# Designing a helical minibinder against a MazG-like protein

The target was a bacterial protein containing an NTP pyrophosphohydrolase MazG-like domain. Its binding site was a mostly helical surface, running from exposed hydrophobic side chains to a cluster of glutamates and arginines.

Target sequence: MQIQDYQNWVREFYQTQGWYRYNPFIRVNFLSEEVGEVARAVRAIEIGRDRPDETEASCQEKRACLIEELGDVLDNLFILADKYDISIEEVIEKHQAKFIKRYVKDE

Starting binder, an 80-residue, three-helix design: SNLSPEQIVVRIAAGMNLSLGLAADPERRKAIREAYRKLADEAEAYVRRQFGENEQAEELFAMMRRRLDRFEEEDEAAAQ

In silico complex, binder last:
């Protein structure tokens, strides 16, 4: 699956679920929530137990949790971009071109 | 700088979400939740005073308070 295909799919999915209608500030707020969940998932992997009385999660469960939260972040980023008619393809192309110009090509 | 009412709320909520994502200690988590609830009240009063009624900011404050409620419920359940 190409990354642009996923942006198109998640737009349609969010429209079907009634989640596309949120204004951009609310969408950014959802993004910040999912970034917080990524932080929690990373903490669980790197620092150990979430709480003293919690049974340890397996390495695979912790990895699966991080994968899930990264997906939620991607969804919110892709929807936010879509609301401004910005394709993720364009974002990646411009971002990579910026790095090449600043750090690779020396004139 | 001249932040809009919506930007003020989102900025505070982002700090809250990151802080509670990173903190594991129950007593520290409780202190953070209490601090952000107080900050939400103070920020809402400030926003109303400076900008008047703003429906989007009110919705964002409501979202922030609901998020704090969920954190509190999860933390209390974990303590039992």
């Amino acid at each position: 699956m190409q990354i642009q295909d996923y942006q198109n799919w998640v737009r349609e999915f969010y429209q079907t679920q009634g989640w596309y209608r949120y204004n951009p500030f609310i969408r950014v707020n959802f993004l910040s929530e999912e970034v917080g969940e990524v932080a929690r998932a990373v903490r669980a992997i790197e620092i150990g137990r979430d709480r003293p009385d919690e049974t340890e999660a397996s390495c695979q469960e912790k990895r699966a949790c991080l994968i899930e939260e990264l997906g939620d972040v991607l969804d919110n980023l892709f929807i936010l971009a879509d609301k401004y008619d910005i394709s993720i393809e364009e974002v990646i192309e411009k971002h990579q071109a910026k790095f090449i110009k600043r750090y690779v090509k020396d004139e | 700088s001249n932040l809009s009412p919506e930007q003020i709320v989102v900025r505070i909520a982002a700090g809250m979400n990151l802080s509670l994502g990173l903190a594991a200690d129950p007593e520290r988590r409780k202190a953070i939740r209490e601090a952000y609830r107080k900050l939400a009240d103070e920020a809402e009063a400030y926003v109303r005073r400076q900008f008047g009624e703003n429906e989007q900011a009110e919705e964002l404050f409501a979202m922030m308070r609901r998020r704090l409620d969920r954190f509190e419920e999860e933390d209390e359940a974990a303590a039992q």

All structures and binding effects described here were computed, not measured. Each step was compared with the parent sequence, the best design up to that point.

## The hydrophobic patch and the first helix

Step 1 introduced Gln56Thr, and predicted affinity increased. In the binder's third helix, Gln56 had only grazed target Asn23 and Phe25; threonine also brushed Ile26. Its hydroxyl and methyl groups may suit this boundary between polar and hydrophobic surface. Thr56 entered the parent sequence.

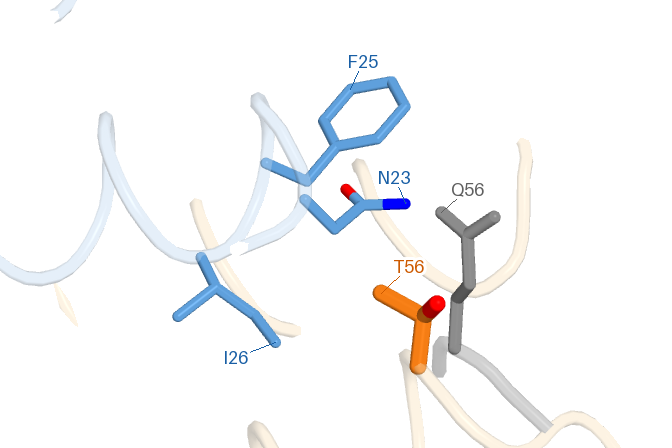
Gln56Thr near target Asn23, Phe25 and Ile26, with the old side chain gray, the new one orange and target residues blue. These views use one predicted model apiece and draw its polar contacts as dashes; the text follows the consensus of the predictions, so the two can differ.

Step 2, Val10Leu/Ala14His/Leu18Ile, left predicted affinity about the same. Along the first helix, Leu10 extended valine's contact with target Phe25 to Val28 and Asn29. His14 hydrogen-bonded to target Ser32, which alanine had scarcely reached, and Ile18 packed against target Val35 instead of grazing Ala39. Binder Thr56 settled against Phe25, but Gln7 left it, and Gly21 lost its backbone hydrogen bond to target Arg40. Gains and losses may have cancelled, and the swaps were dropped.

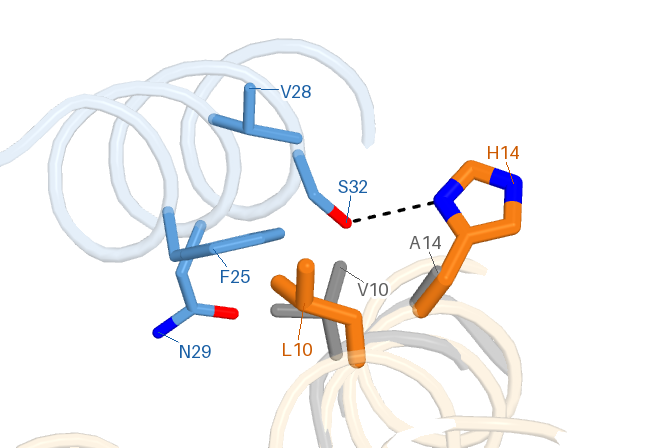
Val10Leu and Ala14His with target Phe25, Val28, Asn29 and Ser32.

## The first helix and its adjoining loop

For Gly21Ser/Leu22Ile/Ala24Arg in step 3, the predicted effect was strongly negative. In the parent sequence, the backbones of Gly21 and Leu22 hydrogen-bonded to target Arg43, Leu22 rested on target Ala39, and loop residue Ala24 lay against Arg43. The variant had no reliable binding pose. Crowding or repulsion between arginines could have contributed.

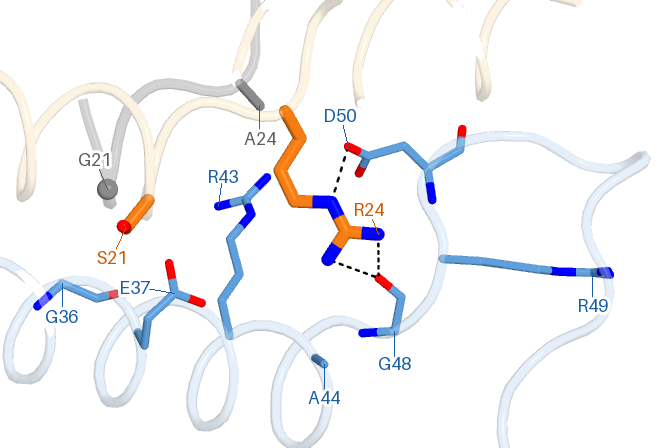
Gly21Ser and Ala24Arg with target residues including Gly36, Glu37 and Arg43.

Step 4 combined Glu6Leu/Asn17Ser/Ala24Ser, and predicted affinity fell sharply. Glu6 had packed against target Phe25 and Ala24 against Arg43, while Asn17 contacted target Ser32 and Glu33, hydrogen-bonding to the former. The shorter Ser17 might not span that gap, but with no dependable pose, no individual swap could be blamed.

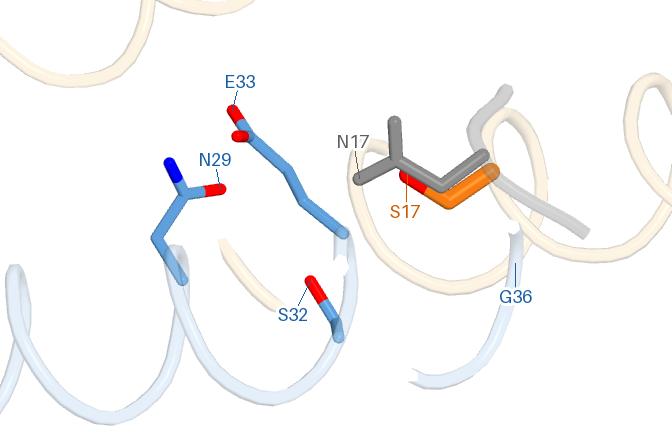
Asn17Ser with target Asn29, Ser32, Glu33 and Gly36.

Gly21Ser alone, in step 5, had a strongly negative predicted effect. Glycine's backbone had hydrogen-bonded to target Arg40 and Arg43; with serine, the binder could not be placed with confidence. The helices probably approached too closely here to admit even a small side chain. This swap could by itself account for step 3.

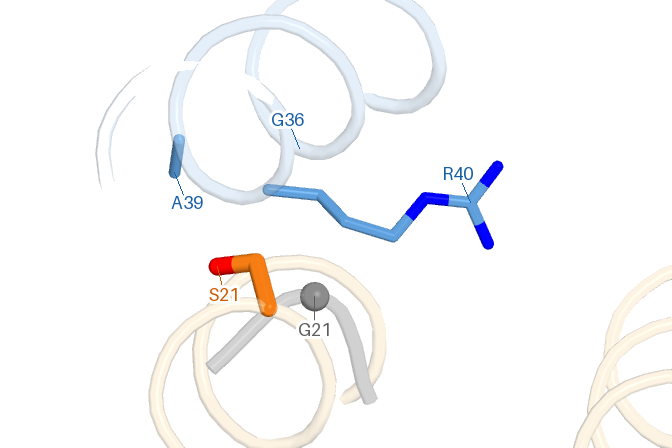
Gly21Ser with target Gly36, Ala39 and Arg40.

In step 6, Val10Ala/Ala24Pro/Leu60Gln greatly decreased predicted affinity and left the pose uncertain. Val10 and third-helix Leu60 had both covered target Phe25, with Leu60 also meeting Ile26 and Asn29. Shrinking one and making the other polar plausibly weakened this packing, while proline may have distorted the loop beside target Arg43.

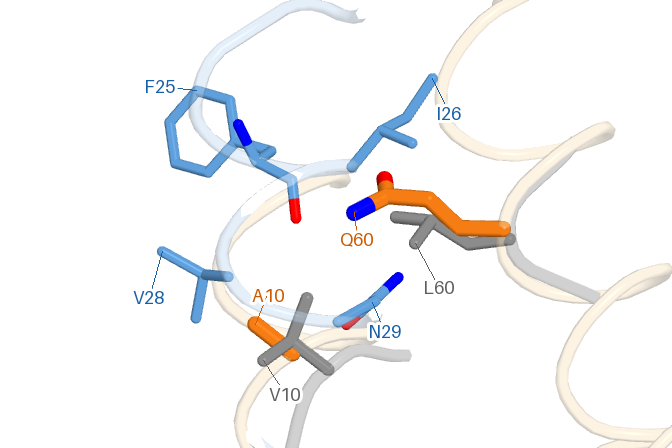
Leu60Gln and Val10Ala with target Phe25, Ile26, Val28 and Asn29.

Step 7 made the swaps Leu18Asn/Gly21Gln/Ala23Asp, with a large decrease in predicted affinity. Leu18 and loop residue Ala23 had only skimmed target Ala39 and Arg43, respectively. No convincing pose emerged. Given the result with serine, a glutamine crowding position 21 was the likeliest cause.

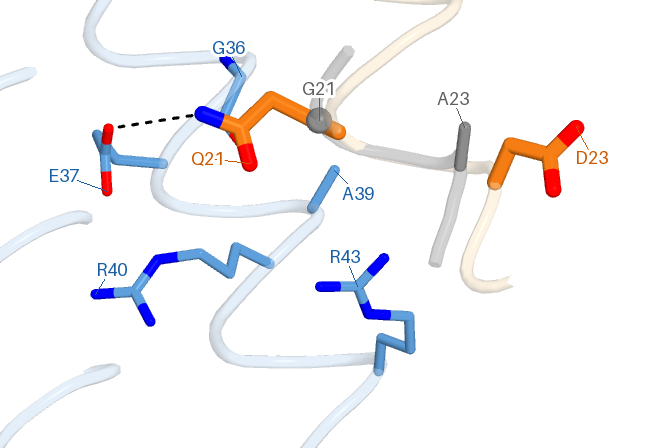
Gly21Gln and Ala23Asp with target Gly36, Glu37, Ala39, Arg40 and Arg43.

## The rim of the interface

The predicted effect of Glu44Gln in step 8 was neutral. Neither side chain at this second-helix position made lasting contact with the target, so its charge apparently mattered little. Glu44 stayed.

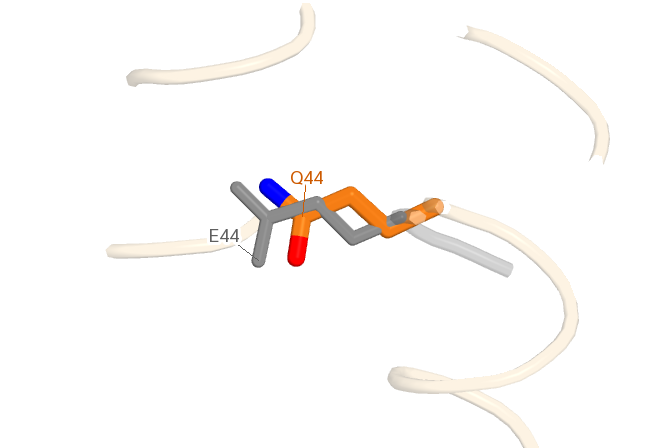
Glu44Gln, with no target residue near enough to be drawn.

Step 9 tested Ala13Asn, and predicted affinity was essentially unchanged. This first-helix alanine had lightly touched target Asn29 and Ser32, whereas asparagine packed against Asn29. Closer contact alone brought no evident benefit, and the swap was not kept.

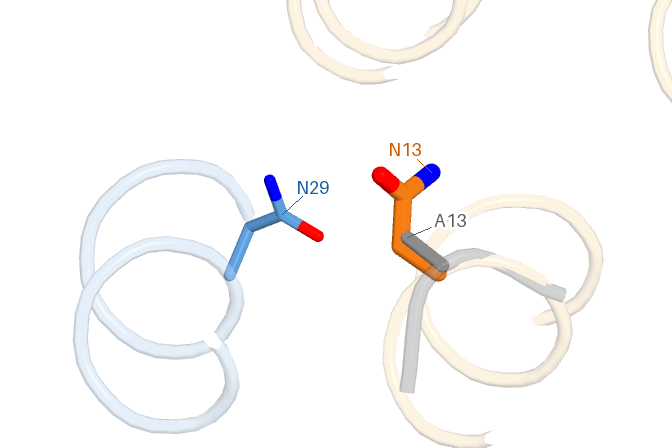
Ala13Asn beside target Asn29.

With Glu6Phe/Leu22Tyr/Arg29Ala in step 10, predicted affinity dropped steeply, and no trustworthy pose remained. Second-helix Arg29 had sat near the like-charged target Arg43, so alanine might have relieved repulsion. Any such relief may have been outweighed by bulky rings replacing Glu6 against target Phe25 and Leu22 against Ala39.

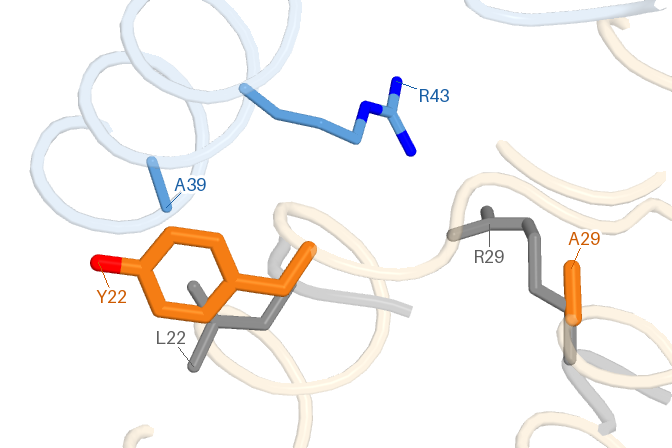
Leu22Tyr and Arg29Ala with target Ala39 and Arg43.

## The central contacts and their surroundings

Step 11, Met63Asp, had a negative predicted effect. The third-helix methionine had packed against target Ile26, Asn29 and Phe30. Aspartate hydrogen-bonded to Asn29 but gave up that packing and brought negative charge near target Glu33. Binder Leu60 also lost contact with Phe25, and Arg67 lost its hydrogen bond to the Glu33 backbone. The new bond apparently could not repay these costs, and Met63 was retained.

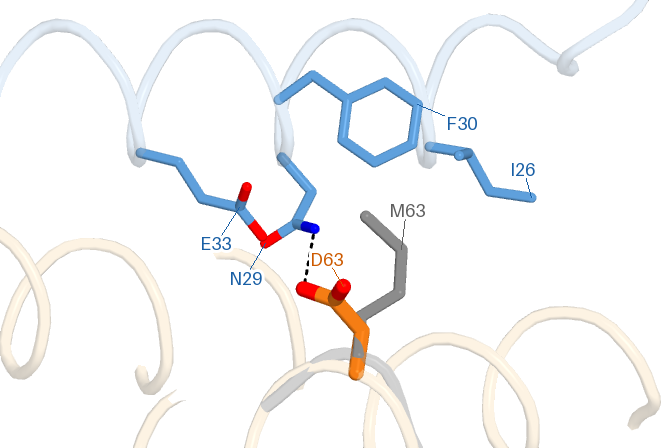
Met63Asp with target Ile26, Asn29, Phe30 and Glu33.

Val10Ile/Ala23Tyr/Gln50Glu, in step 12, increased predicted affinity. Ile10 packed against target Phe25 as valine had, Tyr23 grazed target Arg43 as alanine had, and second-helix position 50 stayed clear of the target. Binder Gln7 and Leu60 lost their Phe25 contacts, and Gly21 its backbone bond to Arg40. The contacts did not explain the gain, but all three swaps were carried forward.

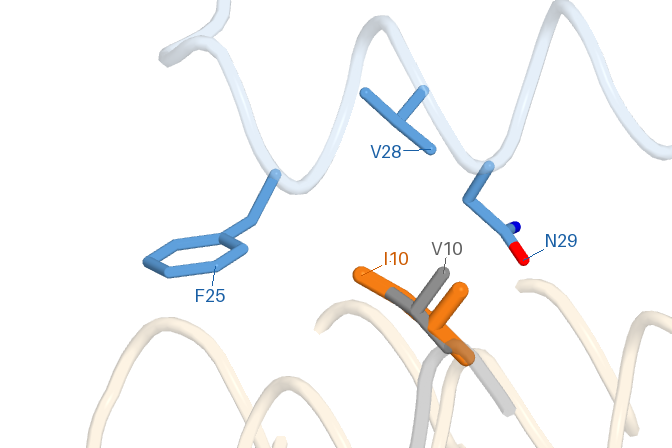
Val10Ile with target Phe25, Val28 and Asn29.

Step 13 brought Ala13Asn/Ala45Pro/Glu73Ala, and the predicted effect was positive. Asn13 again turned a glancing contact into packing against target Asn29. Positions 45 and 73, in the second and third helices, made no persistent target contact before or after. Since Ala13Asn had been neutral alone, the benefit may have depended on the other swaps or the altered background. All three joined the parent sequence.

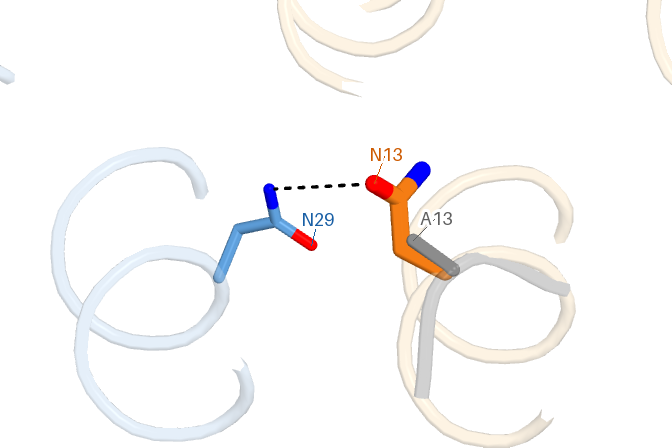
Ala13Asn next to target Asn29.

## The third helix and the outer surface

Predicted affinity decreased with Glu44Gln/Glu59Val/Glu74Gln in step 14. Position 44 remained out of contact, and Val59 packed against target Ile26 as glutamate had. Binder Pro26 gained a contact with target Arg51, but the uncharged Gln74 lost glutamate's salt bridge to target Arg40. That loss was the most plausible cause, though it was not tested alone. The swaps were discarded.

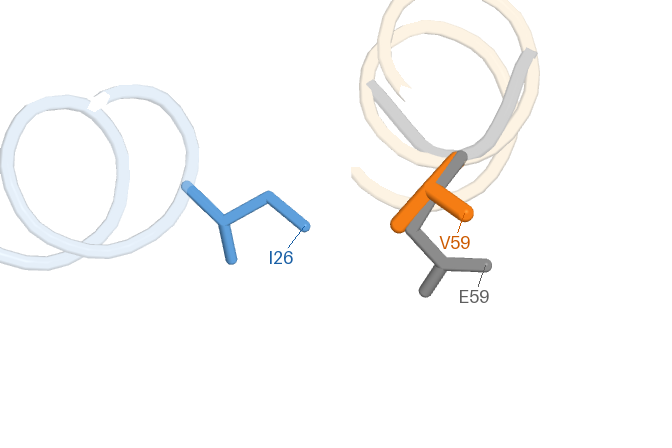
Glu59Val beside target Ile26, with the old binder laid onto the new pose.

Step 15, Ile12Leu/Glu59Val/Phe71Tyr, made little difference to predicted affinity. First-helix position 12 stayed off the target, and Val59 again preserved the Ile26 contact, suggesting it was not the main problem in step 14. Phe71 had skimmed target Glu37 and Arg40; tyrosine added a hydrogen bond to Glu37, perhaps merely displacing water. The parent sequence stood.

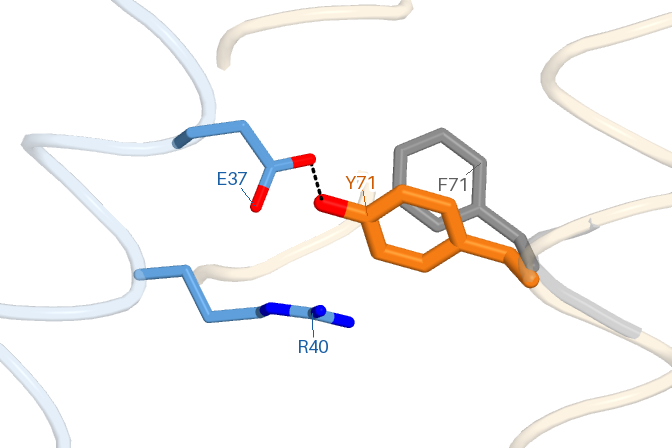
Phe71Tyr with target Glu37 and Arg40, with the old binder laid onto the new pose.

In step 16, Glu27Gly had no appreciable predicted effect. Neither residue at this second-helix position engaged the target consistently, which probably explains the tolerance. The swap was not adopted.

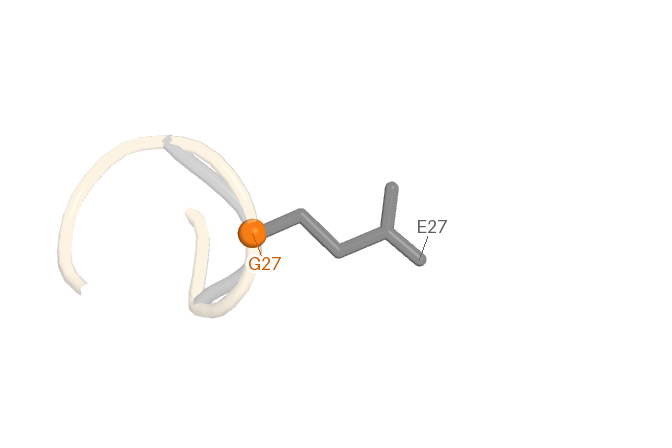
Glu27Gly, with no target residue within drawing range.

## What the target wants from a binder

The best design came from step 13 and carried Val10Ile/Ala13Asn/Ala23Tyr/Ala45Pro/Gln50Glu/Gln56Thr/Glu73Ala. Its predicted affinity was far higher than that of the starting binder, and its interface was modelled with confidence.

Final sequence: SNLSPEQIVIRINAGMNLSLGLYADPERRKAIREAYRKLADEAEPYVRREFGENETAEELFAMMRRRLDRFEAEDEAAAQ

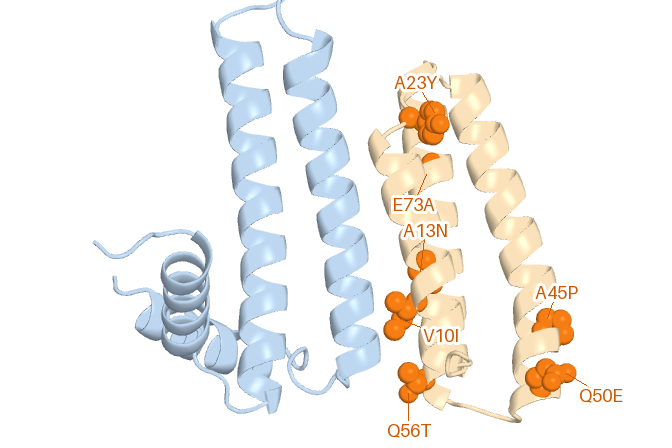
The final complex, with the target pale blue, the binder pale orange and side chains that differ from the start as orange spheres.

The predictions favored nonpolar cover for target Phe25, Ile26 and Phe30, supplied by binder Ile10, Leu60 and Met63, with Glu6 and Glu59 packing alongside. At the patch's edge they favored the small, polar Thr56, which in the final model hydrogen-bonded to target Asn23 and packed against Phe25 and Ile26.

Further along, the favored designs kept complementary polar groups: binder Asn17 hydrogen-bonded to target Ser32, Arg67 engaged target Glu33 and Glu37, and Glu74 paired with target Arg40. Position 21 was best left as glycine, probably for its size, since its bond to Arg40 proved dispensable.

The predictions argued against a side chain at position 21, against aspartate at position 63 and, less directly, against neutralizing Glu74. An added contact or hydrogen bond did not by itself guarantee higher predicted affinity.